User: A glutamate on one of the target's helices sits among the starting nanobody's loops, touched by polar and nonpolar side chains alike. The target is an anaerobic benzoate catabolism transcriptional regulator from Clostridia, possibly just one domain of it.

The target sequence is MEYFEILGIIVCEMRKEKKMSRKTLAMETGYSSTQIGRLERGKIKNPAYKMIAEIENVLDINMRSEIENFANKSDDKIAGIYKN

The starting nanobody is DVQLVESGGGLVQAGGSLRLSCAASGFTFKDHNMYWGRQAPGKGREWVSGILVEDGYTAYASSVKGRFTISRDNAKNTLYLQMNNLKPEDTALYYCVKIIPRRPGGGGPPSLYPYWGQGTQVTVSS

What surrounds that glutamate?

Advisor: Numbering sequentially along each chain, it is Glu13. The binder's Asn33 and Tyr35 in CDR1 hydrogen-bond to it, Ile99 and Leu112 in CDR3 lie against it, and CDR2 reaches nearby target arginines. All structures and outcomes here are model predictions, untested by experiment.

User: Each variant builds on the best design so far. Y115L replaces a CDR3 tyrosine resting on the target's Tyr82. Is it a stronger binder?

Advisor: No, it is predicted to bind about as well, so the start stays. The pose shifts and leucine finds no steady partner, suggesting that the aromatic contact is dispensable.

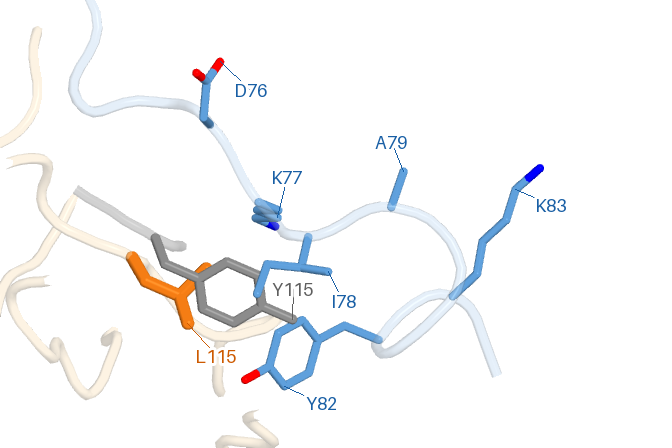
Y115L near the target's Asp76 and Tyr82, with the old side chain gray, the new one orange and target residues blue. Throughout, dashed lines are the polar contacts of just the one model drawn; a bond that most other predictions lack is treated as absent in the text.

User: Y57D changes a CDR2 tyrosine lying against the target's Arg41 and Lys43. Gain or loss?

Advisor: Seemingly neither; a predicted wash, and it is not kept. Aspartate forms salt bridges with the target's Arg22 and Arg41, but the pose shifts and the binder's Leu112 loses its backbone hydrogen bond to the target's Glu66. These changes may cancel.

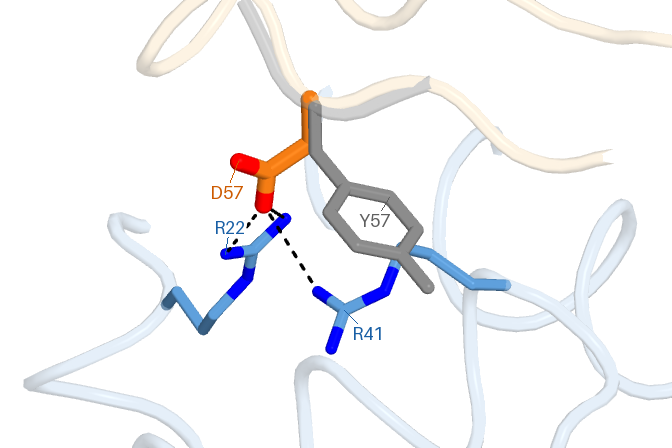
Y57D with the target's Arg22 and Arg41, the old binder overlaid on the new pose.

User: L52R, P101T and Y115N replace residues touching the target's Arg41, Glu17 and Tyr82, respectively. Keep, cut, or indifferent?

Advisor: Cut; predicted binding worsens greatly, and no reliable pose emerges. Placing arginine beside the target's Arg41 could cause repulsion, though no edit can be singled out.

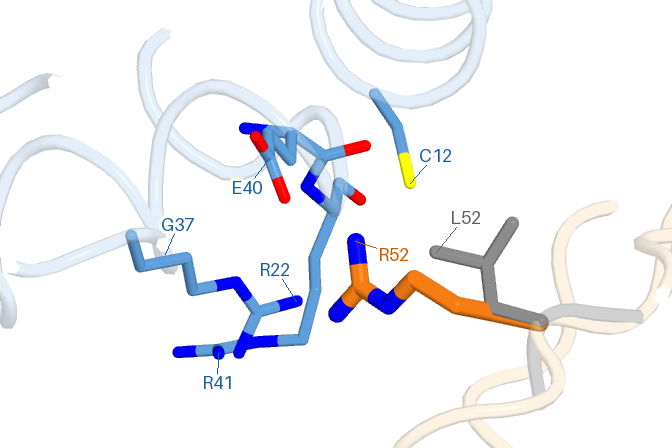
L52R near the target's Arg22 and Arg41, overlaid on the earlier pose.

User: Consider Y35R, Y57H and I99L. Tyr35 contacts the target's Ile9 and Glu13, Tyr57 its Arg41 and Lys43, and Ile99 its Glu13 and Phe70. Is this variant stronger?

Advisor: No, it is predicted to be far weaker, with no trustworthy placement. Arginine may be a poor substitute for a ring that both covers Ile9 and hydrogen-bonds to Glu13, but the edits are confounded.

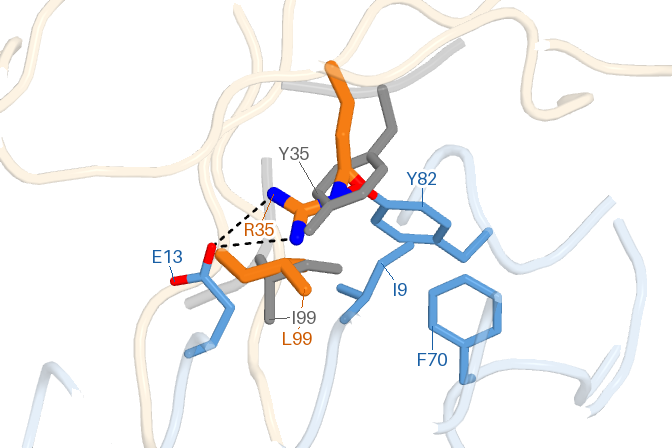
Y35R and I99L near the target's Ile9, Glu13 and Phe70.

User: Is I99L alone, at that CDR3 contact with the target's Glu13 and Phe70, a gain or a loss?

Advisor: A predicted gain, making this the best design so far. Leucine keeps the same partners, while the binder's Pro101 gains contact with the target's Met14, and Arg103 a salt bridge to the target's Asp60. Moving the side chain's branch point outward may let the loop settle better.

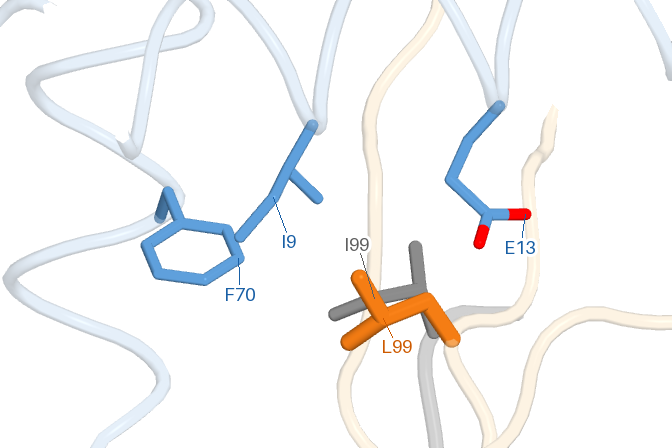
I99L beside the target's Glu13 and Phe70.

User: Give me a call on P101T by itself. This CDR3 proline rests on the target's Met14 and Glu17.

Advisor: Cut; predicted binding worsens. Threonine keeps those contacts, and the binder's Ser111 gains hydrogen bonds, but its Pro110 leaves the target's Asp60. A hydroxyl may be unwelcome beside nonpolar Met14.

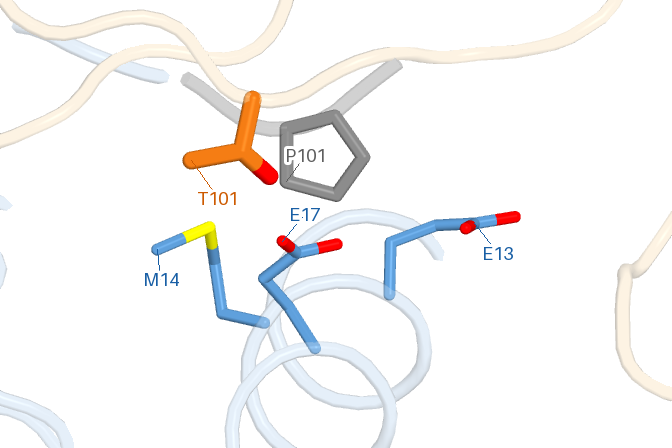
P101T beside the target's Met14 and Glu17.

User: L99I, R102E and S111R all alter CDR3. Leu99 touches the target's Glu13 and Phe70, Arg102 lies on its Tyr82, and Ser111 grazes its Glu66 and Asn69. Is the variant stronger?

Advisor: No, it is predicted to be weaker. In a shifted pose, Arg111 forms a salt bridge with Glu66 and Ile99 also reaches the target's Ile9, but Glu102 has no steady partner. Undoing the helpful leucine probably contributes, though the shares are unknown.

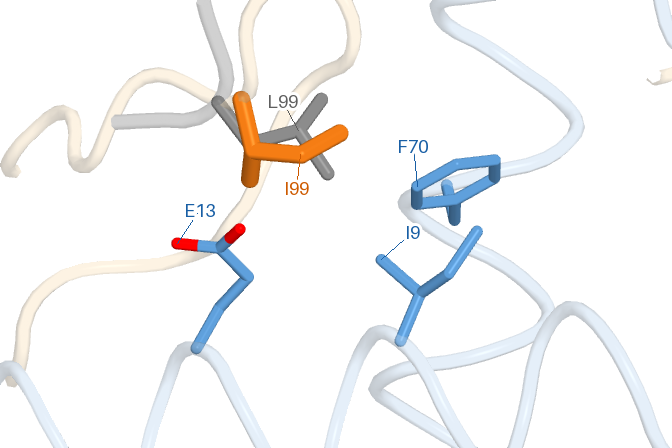
L99I near the target's Ile9, Glu13 and Phe70.

User: P101R puts a positive charge where proline meets the target's Met14 and Glu17. Gain or loss?

Advisor: A loss, by prediction. Arginine pairs with Glu17 but leaves Met14, as does the binder's Pro110, and its Arg103 loses the salt bridge to the target's Asp60. The new charge pair apparently cannot repay the lost contacts.

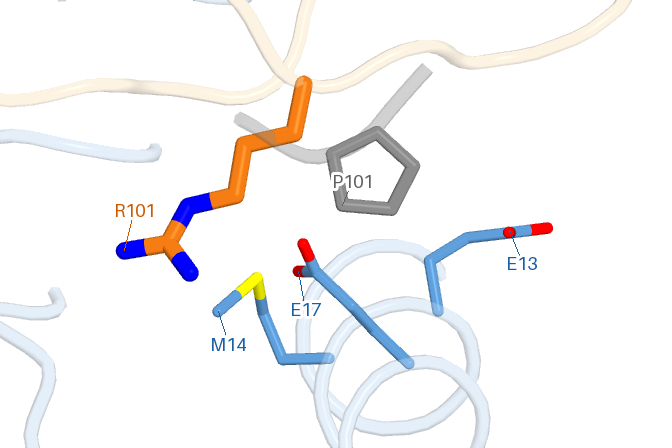
P101R near the target's Met14 and Glu17.

User: What is your call on Y35F, L112H and Y115W? Tyr35 contacts the target's Ile9 and Glu13, Leu112 nestles against its Ile10, Glu13 and Met14, and Tyr115 touches its Tyr82.

Advisor: Cut; predicted binding falls sharply, without a dependable pose. Phenylalanine lacks the hydroxyl that bonds to Glu13, and histidine brings polarity to a largely nonpolar patch. Either could matter, as could the bulky tryptophan.

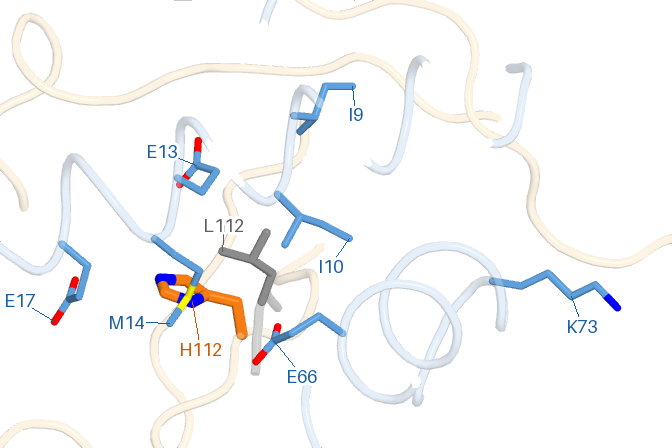
L112H near the target's Ile10, Glu13 and Met14.

User: E54W replaces a CDR2 glutamate that pairs with the target's Arg15 and Arg22 but lies close to its like-charged Glu40. Is it stronger?

Advisor: No, the prediction is weaker binding. Tryptophan lies against the target's Arg22, Gly37 and Arg41 and hydrogen-bonds to Glu40. Yet the glutamate's salt bridges vanish, as does the one from the binder's Asp55 to Arg22. This basic patch seems to prefer negative charge to bulk.

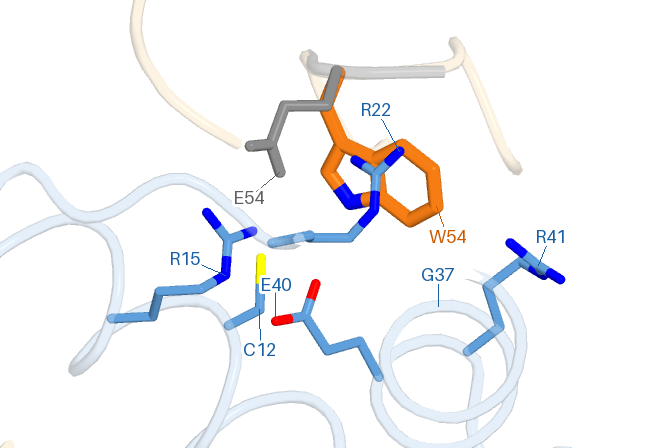
E54W among the target's Arg15, Arg22, Glu40 and Arg41.

User: Y35D, R102G and Y113W change the tyrosine at the target's Ile9 and Glu13, plus CDR3 residues resting on its Tyr82. Gain or loss?

Advisor: A large predicted loss, with no convincing pose. Aspartate could repel Glu13 and glycine could loosen the loop, but neither is tested alone.

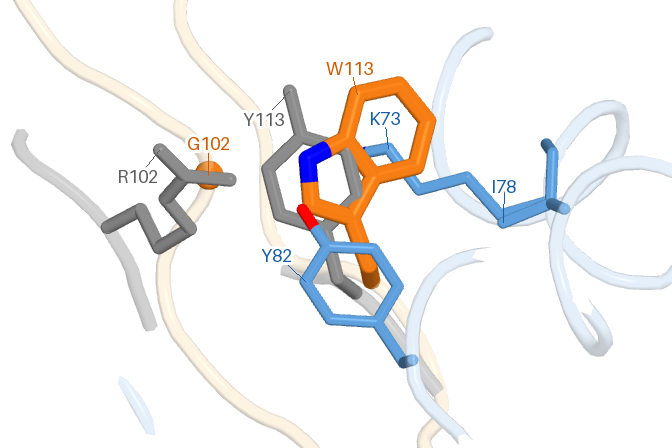
Y113W and R102G near the target's Lys73 and Tyr82, overlaid on the earlier pose.

User: P101A trims the proline on the target's Met14 and Glu17. Keep, cut, or indifferent?

Advisor: Indifferent; predicted binding is flat, so proline stays. Alanine retains both partners. Given the threonine and arginine results, nonpolar character seems to matter more here than proline's ring.

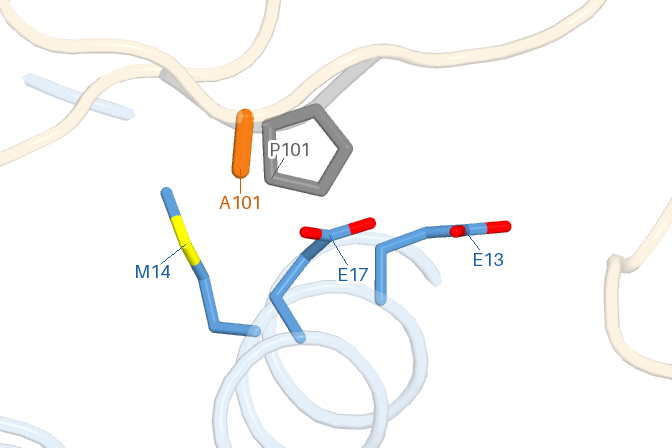
P101A beside the target's Met14 and Glu17.

User: P114F replaces a CDR3 proline touching the target's Lys73 and Ile78. Is it stronger?

Advisor: Yes, it is predicted to be stronger, and it joins I99L in the best design so far. Phenylalanine keeps Ile78 and reaches the target's Phe70, plausibly burying more nonpolar surface through ring-to-ring contact.

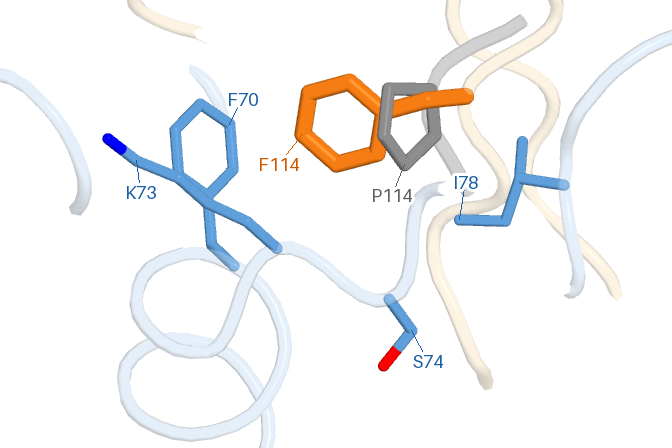
P114F near the target's Phe70, Lys73 and Ile78.

User: R103K changes a CDR3 arginine that now pairs with the target's Glu17, lies against its like-charged Lys18 and hydrogen-bonds to its Leu59 backbone. Gain or loss?

Advisor: A predicted loss. Lysine keeps the charge but holds no steady contact. Arginine's broad guanidinium group can probably bridge partners that lysine's amine cannot.

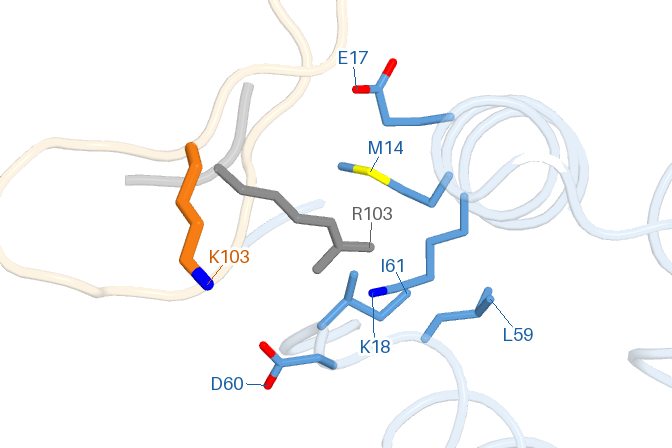
R103K near the target's Glu17, Lys18 and Leu59.

User: Give me a call on L99Y, P110G and F114M. Leu99 touches the target's Glu13, Pro110 its Met14 and Ile61, and Phe114 its Phe70 and Ile78.

Advisor: Cut; predicted binding is much worse. The pose shifts, with Tyr99 against the target's Ile9, Glu13 and Phe70, and Met114 against its Phe70 and Lys73. Gly110 only brushes its Glu66 and Asn69, and the binder's Arg103 loses the Glu17 salt bridge. A bulkier residue and a looser backbone may displace the loop, but no edit is isolated.

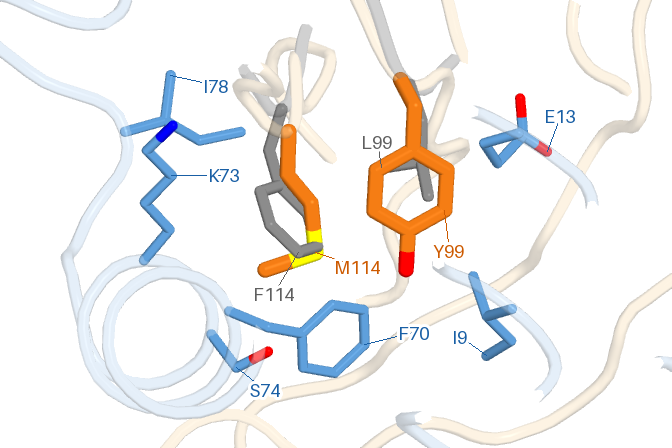
F114M and L99Y near the target's Glu13, Phe70 and Lys73.

User: F114L swaps the ring on the target's Phe70 and Ile78 for a branched chain. Is it stronger?

Advisor: No, it is expected to be weaker. Leucine loses both partners and rests on the target's Lys73 instead. Being nonpolar is apparently not enough; the ring's reach and flat face seem to count.

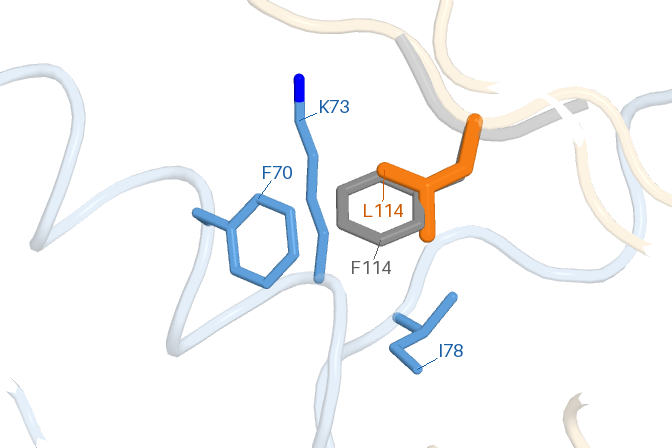
F114L near the target's Phe70, Lys73 and Ile78.

User: Take P101I, P104R and Y115R. Pro101 now touches the target's Glu13, Met14 and Glu17, Pro104 has no steady partner, and Tyr115 rests on the target's Ile81. Gain or loss?

Advisor: A predicted gain, and all three edits are kept. The pose shifts. Ile101 stays on Met14 and Glu17, and its backbone hydrogen-bonds to the target's Asn84. The binder's Arg115 and Arg102 form salt bridges with the target's Asp76, although Arg115 also lies against its like-charged Lys77. Arg104 only skims the target's Tyr82, and Arg103 loses its earlier bonds. Charge pairing at Asp76 and nonpolar contact at Met14 could explain the gain, but credit cannot be divided.

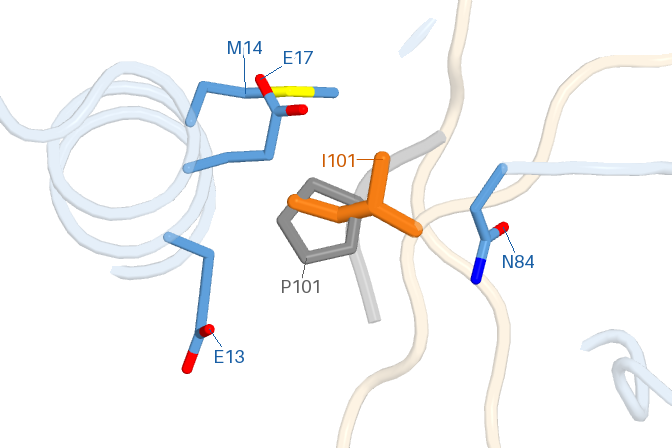
P101I near the target's Met14, Glu17 and Asn84.

User: Which design is best overall?

Advisor: This last variant, carrying I99L, P101I, P104R, P114F and Y115R. It is predicted to bind far better than the start, with moderate confidence in its interface.

Its sequence is DVQLVESGGGLVQAGGSLRLSCAASGFTFKDHNMYWGRQAPGKGREWVSGILVEDGYTAYASSVKGRFTISRDNAKNTLYLQMNNLKPEDTALYYCVKLIIRRRGGGGPPSLYFRWGQGTQVTVSS

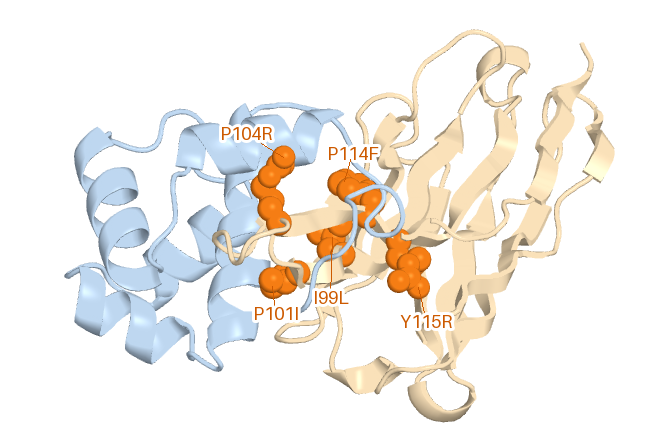
The final complex, with the target pale blue, the binder pale orange and side chains that differ from the start as orange spheres.

User: What does this target want from a binder?

Advisor: The predictions favor surrounding the target's Glu13 with hydrogen-bond donors at binder positions 33 and 35 and leucines at 99 and 112. Only Leu99 is supported by an isolated edit; Asn33 is never varied, and Tyr35 and Leu112 change only within combinations that fare badly.

They also favor an aromatic ring at 114 against the target's Phe70, a nonpolar residue at 101 against its Met14, and acidic residues at 54 and 55 facing its arginines. Position 57 tolerates tyrosine or aspartate. Arginines at 102 and 115 suit the target's Asp76 in the final pose, though their individual worth is unknown.

They argue against threonine or arginine at 101, tryptophan at 54, leucine at 114 and, at least in the earlier pose, lysine at 103. A new salt bridge is not enough by itself to improve predicted binding when existing contacts are given up for it.